# Minibinder variants against an Asp23/Gls24 family envelope stress response protein

The target is an Asp23/Gls24 family envelope stress response protein.

Target sequence: MSTAEQQADPPGVLRRARDRGRIEVFPSVVAAMAGHAAVACYGVMGMSARGLRDGVAQLLRRENLDRGVDVHEVDGQLVIDVYVIVEYGTRITAVAQNLQSTVRFEVQRLLGVPVGEVNVFVQGVHEDTPSG

Starting binder: MAKFEHDGIALAIEKDEKTGEYIVYLGKSESEREFFEKLKKKAKKSLDPASYEKIKEEFKNIVENKNLTLDELIELAIEEIEK

Backbone model:
Amino acid sequence: MSTAEQQADPPGVLRRARDRGRIEVFPSVVAAMAGHAAVACYGVMGMSARGLRDGVAQLLRRENLDRGVDVHEVDGQLVIDVYVIVEYGTRITAVAQNLQSTVRFEVQRLLGVPVGEVNVFVQGVHEDTPSG
Amino acid sequence: MAKFEHDGIALAIEKDEKTGEYIVYLGKSESEREFFEKLKKKAKKSLDPASYEKIKEEFKNIVENKNLTLDELIELAIEEIEK
Repeated sequence: MSTAEQQADPPGVLRRARDRGRIEVFPSVVAAMAGHAAVACYGVMGMSARGLRDGVAQLLRRENLDRGVDVHEVDGQLVIDVYVIVEYGTRITAVAQNLQSTVRFEVQRLLGVPVGEVNVFVQGVHEDTPSG
Repeated sequence: MAKFEHDGIALAIEKDEKTGEYIVYLGKSESEREFFEKLKKKAKKSLDPASYEKIKEEFKNIVENKNLTLDELIELAIEEIEK
């Protein structure tokens, strides 16, 4: 049985060459930055835990936004899966499209690493309050 | 090696003595704690306090997603290390 624990270094996983060296970015921080970019988008209530609890998506606290993001590599390209809860009354497809663009742009701009895909999973739709 | 942390995000800069290249690591402190501790044990060199604070402020701005990029921070850090 082969496991990732056999590696001397977990791949940092996203390496970008620089003039005088390189940058190694761990997926955990990519996930955190993607989560922060996502919650800043119009119509996004917050990040969701990837599993449902009692059939209901749960909003993640600000310090745990990365838990609503999955980061992996396919054919040398970064793939970012974001799990979100959107505001009631918004156009979900428009929110998702803007979220895809924003996360890709911000991650690429801030970290200088190429992003192949951003996939958006809408886990739920929420309102501000139970009563008006 | 120089190490910076803000809001649970850590950045470490290491110079490879053989090649003269700089290797920059960016990760979450808790998720990558063992890795960053291993790096810390290898590094003995430190920046002067003024340079350290200058880089730390720029790192904070990146973590808070302000008008900066990681490349801009690294260029600043290399300049401070080499002066």

Every verdict on binding is a prediction drawn from a modeled interface, so neither structures nor outcomes are measured.

1. Phe35Ser ranks lower than the starting binder, which remains the reference, the design on which each variant is built and judged. In the binder's first helix, Phe35 rests against target Phe26. Serine makes no lasting target contact, so the loss of aromatic packing is the likely cost. Binder Asn65 also loses its hydrogen bond to target Arg109.

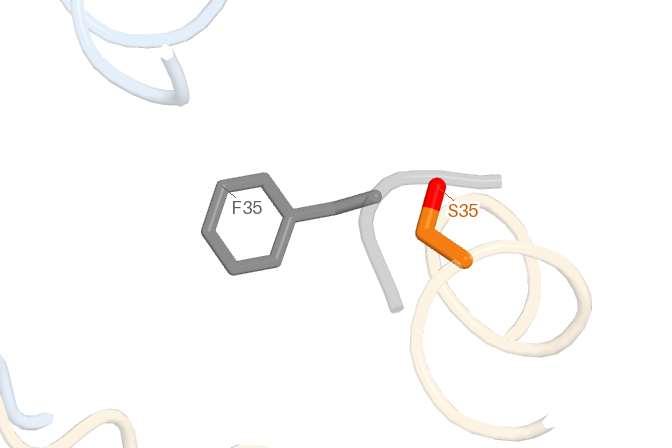
Phe35Ser, with the old binder overlaid on the new pose, the old side chain gray and the new one orange; target residues, blue in close-ups, are too distant to appear here. The close-ups each come from a single predicted structure, whose polar contacts are dashed; the text counts only contacts that most of the models share.

2. Glu82Asp is predicted to be tolerated, with no clear gain, and is not kept. Either acid at this third-helix position forms a salt bridge with target Arg20, suggesting that the pairing can accommodate a shorter side chain.

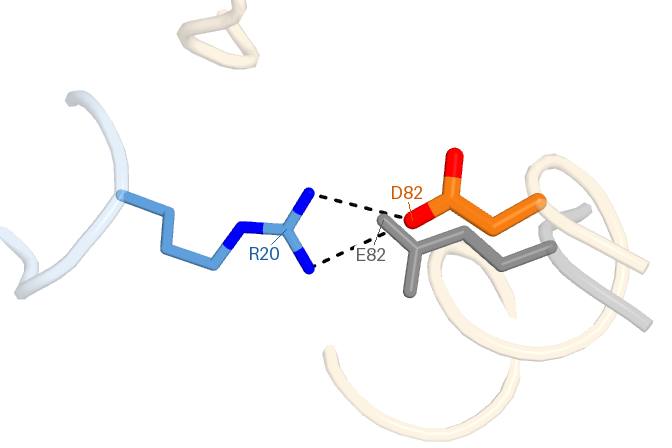
Glu82Asp beside target Arg20.

3. Ile78Asn is predicted to diminish binding. Ile78, in the binder's third helix, only grazes target Arg18 and Arg20, and asparagine grazes just Arg20, so direct contacts explain little. The effect may be indirect: binder Glu21 stops packing against target Arg20, and binder Asn65 loses its bond to target Arg109.

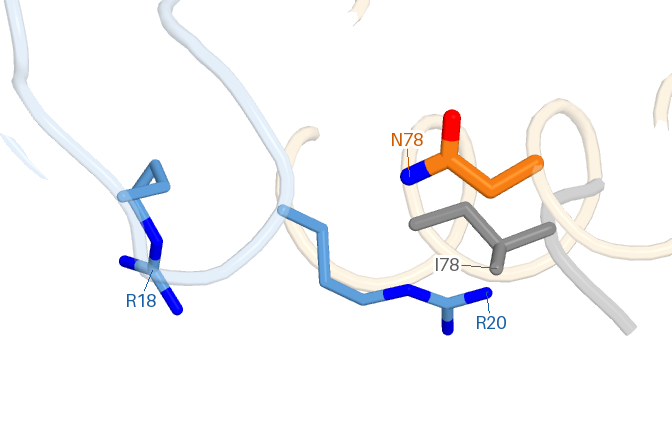
Ile78Asn with target Arg18 and Arg20.

4. Glu32Arg ranks worse than the reference. Glu32, in the binder's first helix, lies against target Phe26 and hydrogen-bonds to target Ser28. Arginine keeps the Phe26 contact and reaches target Pro10, but loses the bond. The serine hydroxyl may favor a hydrogen-bond acceptor, which the arginine side chain cannot supply.

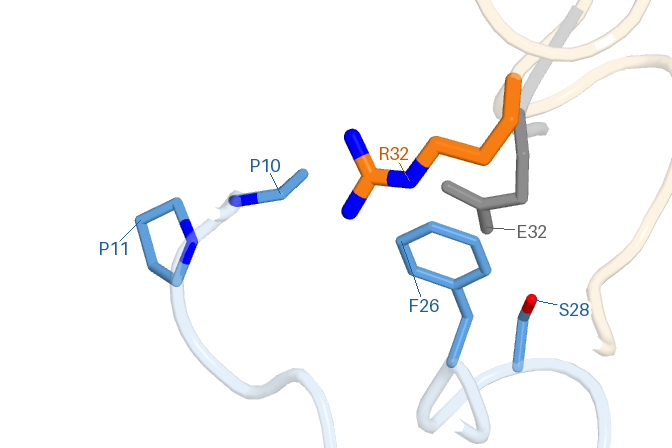
Glu32Arg with target Pro10, Pro11, Phe26 and Ser28.

5. With Lys66Phe, predicted affinity is about unchanged, and the reference stays. The binder's loop lysine only brushes target Arg109. Phenylalanine settles against target His36, Ala37 and Leu110, and its backbone bonds to Arg109. Binder Asn65 loses its own bond to that arginine, which may offset the added contacts.

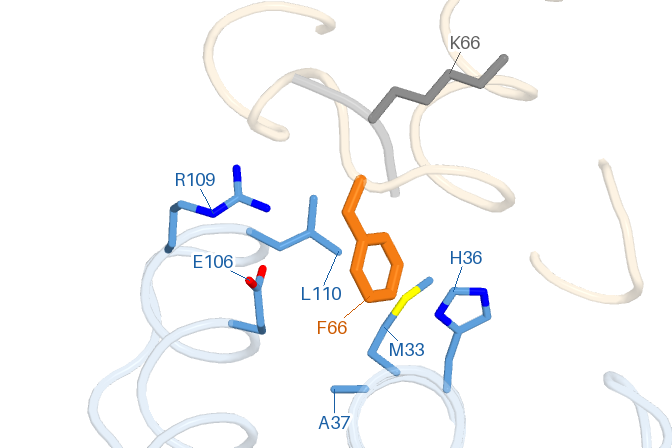
Lys66Phe near target His36, Ala37, Arg109 and Leu110.

6. Lys28Asn/Glu75Gln is predicted to be damaging. In the binder's third strand, Asn28 keeps the backbone hydrogen bond and packing with target Ser28 but lacks lysine's salt bridge to target Asp66. In its third helix, Gln75 gives up the salt bridge to target Arg18. Either lost charge pair could be responsible.

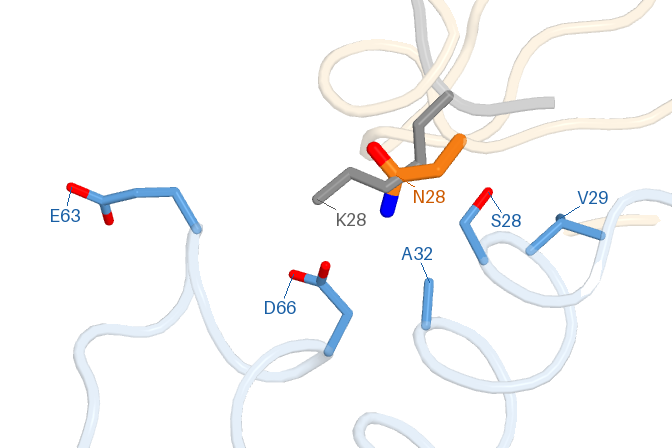
Lys28Asn with target Ser28, Val29, Ala32, Glu63 and Asp66.

7. Val24Tyr/Lys38Trp ranks level with the reference and is set aside. In the binder's third strand, Tyr24 preserves valine's backbone hydrogen bonds to target Arg22 and Glu24 and its contact with target Ile23. Such strand pairing uses main-chain atoms, which may explain the tolerance. In the first helix, binder Trp38 reaches target Ala4 and Gln7, where lysine had no stable partner, and binder Lys28 gains target Ala32, all without net predicted benefit.

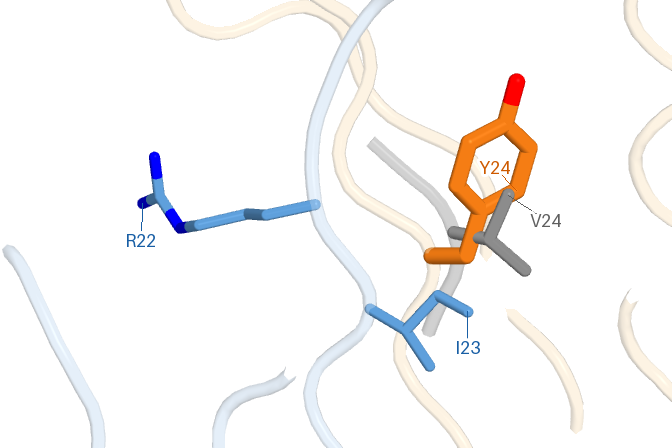
Val24Tyr beside target Arg22 and Ile23.

8. Predicted affinity is lower for Glu32Arg/Leu70Phe. Binder Arg32 again lacks the bond to target Ser28. In the binder's third helix, Phe70 retains the backbone bond to target Leu110 and contact with Leu111, but leans on Leu110 in place of target Ile23. Since Glu32Arg ranks worse alone, the phenylalanine's own effect is unclear.

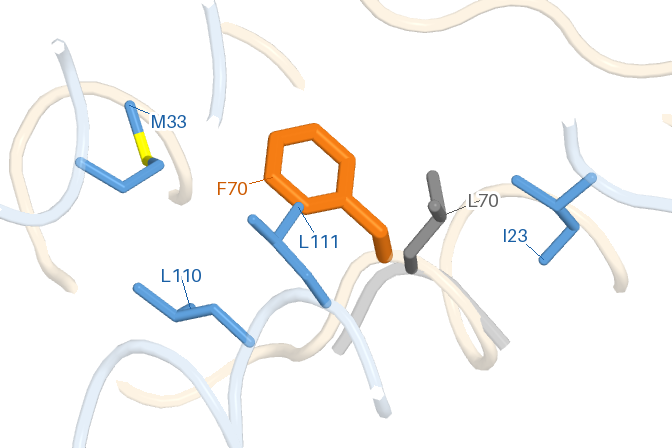
Leu70Phe among target Ile23, Met33, Leu110 and Leu111.

9. Ile23Tyr/Lys28Val ranks lower. Both mutations lie in the binder's third strand, where Tyr23 meets target Arg22 as isoleucine does. Binder Val28 holds on to target Ser28 but loses the packing and salt bridge with target Asp66. This echoes variant 6 and points toward the missing lysine, though neither variant isolates it.

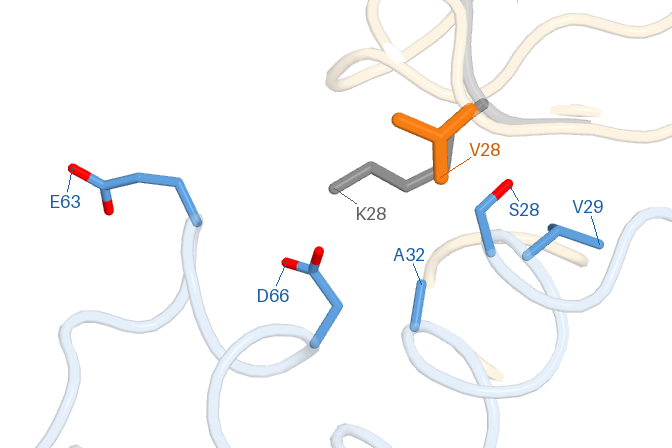
Lys28Val with target Ser28, Val29, Ala32, Glu63 and Asp66.

10. Glu32Tyr/Leu68Tyr is predicted to diminish binding. Binder Tyr32 touches target Phe26 without bonding to Ser28, perhaps because the ring places its hydroxyl poorly. Binder Tyr68, replacing a loop leucine with only marginal contacts, makes a backbone bond to target Arg109 while Asn65 of the binder loses its own. The missing Ser28 bond is a plausible cause, shared with the Glu32Arg variants.

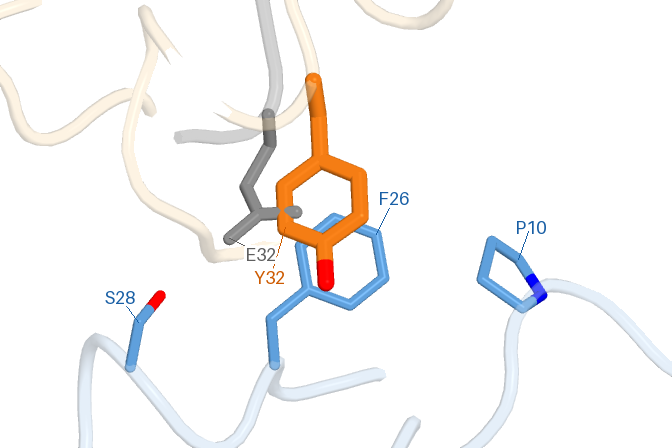
Glu32Tyr with target Pro10, Phe26 and Ser28.

11. Glu32Gln/Glu75Asp ranks higher and becomes the reference. Binder Gln32, whose amide can also accept a hydrogen bond, maintains the contacts with target Phe26 and Ser28. Binder Asp75 keeps the salt bridge to target Arg18 with a shorter side chain. A new salt bridge between binder Asp7 and target Arg62 may contribute, but the local contacts do not explain the gain, and neither mutation can be credited alone.

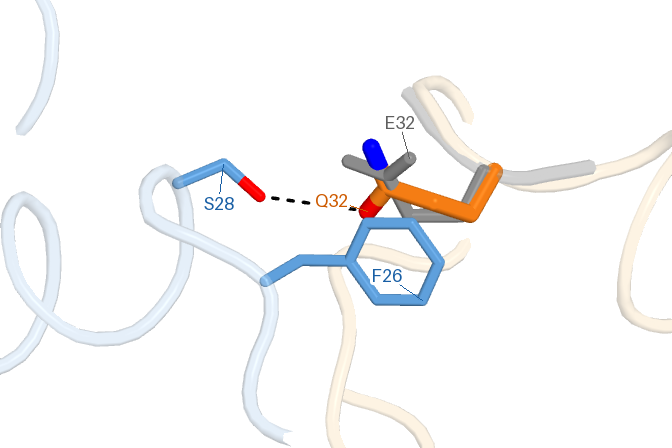
Glu32Gln beside target Phe26 and Ser28.

12. Ile9Tyr is predicted to boost binding and is carried forward. In the binder's second strand, isoleucine contacts target Val29, whereas tyrosine spans Val29 and Ala32. The larger ring probably covers more of this nonpolar face of the target helix. Binder Lys28 also gains contact with target Ala32, while giving up its packing against target Asp66 and a bond to the backbone of target Glu63.

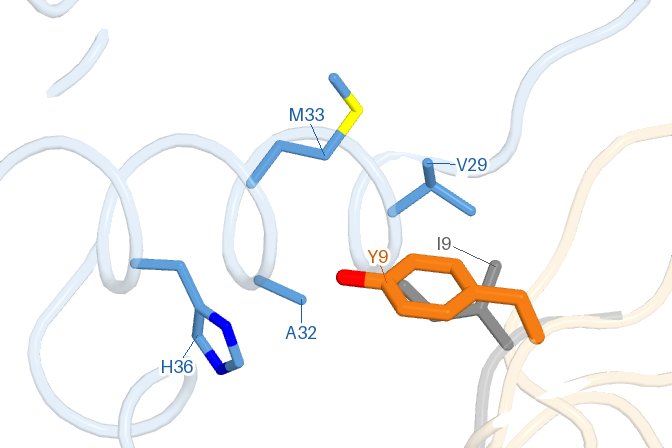
Ile9Tyr with target Val29, Ala32, Met33 and His36.

13. Ser31Lys leaves the ranking essentially unchanged and is not retained. The serine, in the binder's first helix, skims target Ser28, while lysine forms a salt bridge with target Asp66. The cost of desolvating the charges and ordering a flexible side chain may cancel the attraction.

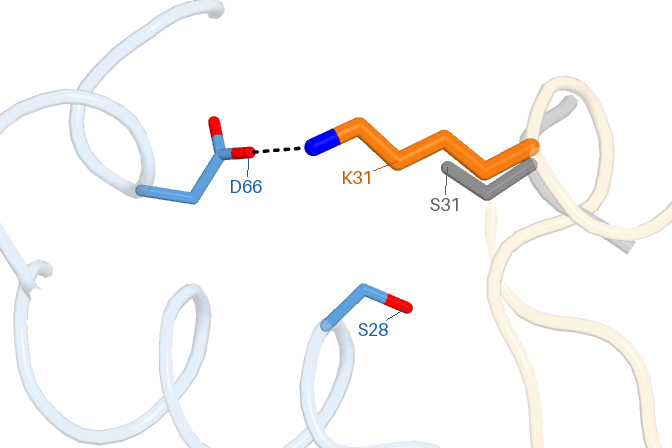
Ser31Lys with target Ser28 and Asp66.

14. Phe35Met/Thr69Leu ranks worse. Binder Phe35 touches target Pro10 and Phe26 in the reference, but methionine reaches only Phe26. At binder loop position 69, both residues make only glancing contact with target Arg109 and Leu110. Loss of the aromatic ring would fit variant 1, although the loop mutation may contribute.

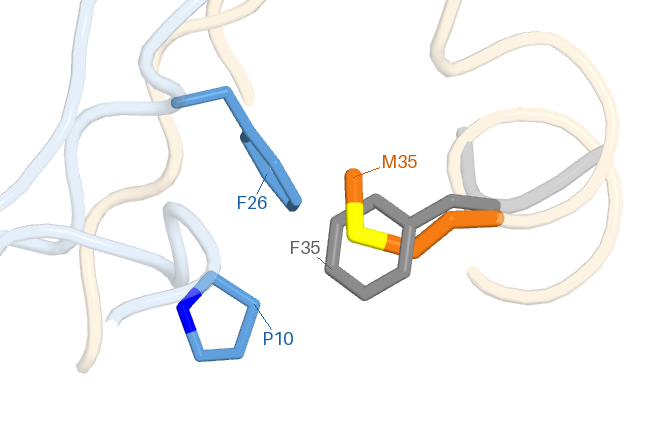
Phe35Met beside target Pro10 and Phe26.

15. Gln32Glu/Ile62Phe is predicted to be advantageous and becomes the reference. The restored binder Glu32 engages target Phe26 and Ser28 just as glutamine does. In the binder's second helix, Ile62 contacts target Leu110, whereas phenylalanine bridges Leu110 and target Met33. Binder Asn65 also comes to rest against Leu110. Fuller hydrophobic packing is the likeliest explanation, though Ile62Phe is not tested alone.

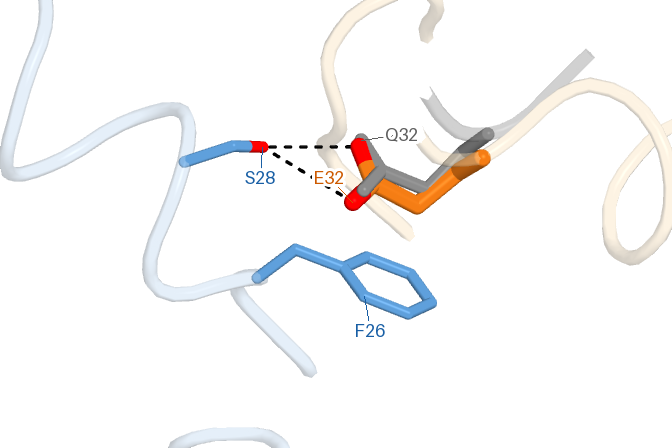
Gln32Glu beside target Phe26 and Ser28.

16. Leu70Ile is predicted to be neutral, so leucine stays. Both isomers nestle against target Ile23 and Leu111 and share a backbone bond with target Leu110, suggesting that either aliphatic shape fits. Contacts with target Arg109 and Leu110 pass from binder Asn65 to binder Lys66.

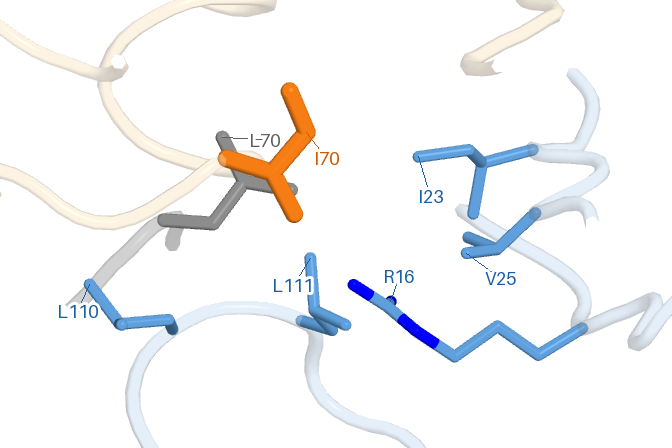
Leu70Ile among target Ile23, Val25, Leu110 and Leu111.

17. For Lys28Gly/Phe62His, predicted affinity is far lower. Binder Lys28 lies along target Ser28, Val29 and Ala32, a surface that glycine has no side chain to cover. Binder His62 still touches target Leu110 and bonds to its backbone, but loses target Met33. The backbone bond between binder Leu70 and target Leu110 also disappears. Thinning the packing at both sites probably explains the size of the drop.

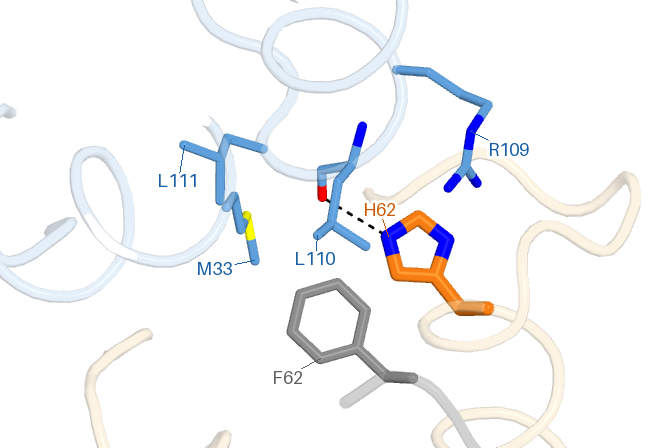
Phe62His with target Met33, Arg109, Leu110 and Leu111.

18. Gly27Lys/Asp75Leu ranks far worse. In the binder's third strand, Lys27 presses against target Phe26, which glycine scarcely contacts, while binder Leu75 forfeits the salt bridge to target Arg18. Binder Tyr9, Phe62 and Leu70 also lose contact with target Ala32, Leu110 and Ile23, respectively. Both the missing charge and a shift caused by the added bulk could contribute.

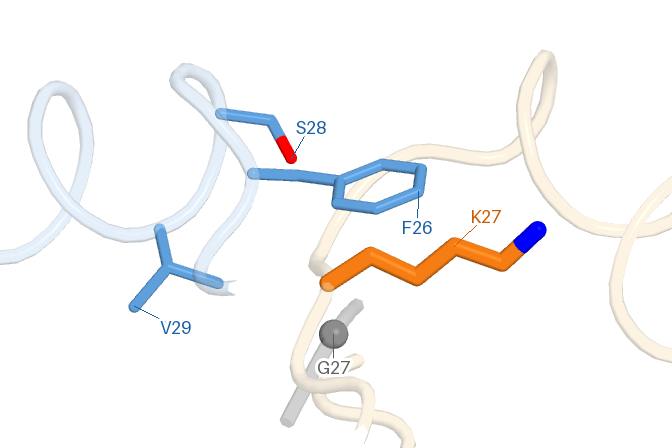
Gly27Lys with target Phe26, Ser28 and Val29.

The best design overall is variant 15, which ranks far higher than the starting binder and has a confidently predicted interface. It carries Ile9Tyr/Ile62Phe/Glu75Asp, with position 32 back at glutamate.

Final binder: MAKFEHDGYALAIEKDEKTGEYIVYLGKSESEREFFEKLKKKAKKSLDPASYEKIKEEFKNFVENKNLTLDELIDLAIEEIEK

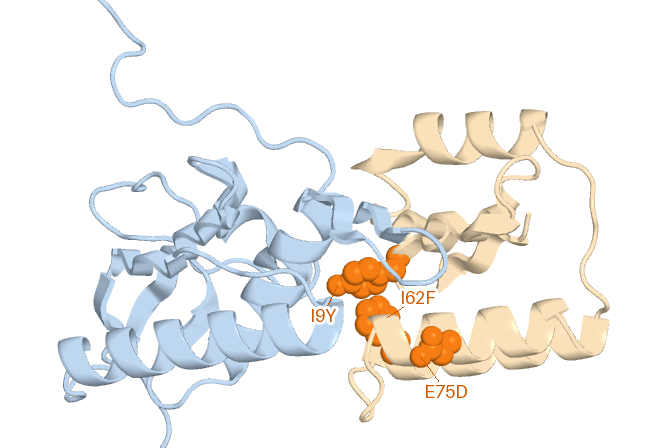
The final complex, with the target pale blue, the binder pale orange and the side chains that differ from the start as orange spheres.

The predictions favor a binder whose third strand pairs with the target backbone, joining binder Tyr22, Val24 and Leu26 to target Arg20, Arg22, Glu24 and Phe26. Around that strand they favor aromatic side chains: binder Tyr9 over target Val29, Ala32 and Met33, binder Phe62 against target Met33 and Leu110, and binder Phe35 against target Phe26. Leucine or isoleucine at binder position 70 suits target Ile23 and Leu111.

Among polar contacts, they favor glutamate or glutamine at binder position 32 to bond with target Ser28, and an acidic third helix whose Asp71, Asp75 and Glu82 meet target Arg16, Arg18 and Arg20. Keeping the binder's Gly27, Lys28 and an acid at 75 is also favored, though that evidence comes only from paired mutations.

The changes to avoid in the binder, by these predictions, are removing the ring at 35, placing arginine or tyrosine at 32, asparagine at 78 and possibly histidine at 62. Extra contacts from positions 31, 38 and 66 bring no predicted gain in the variants tried.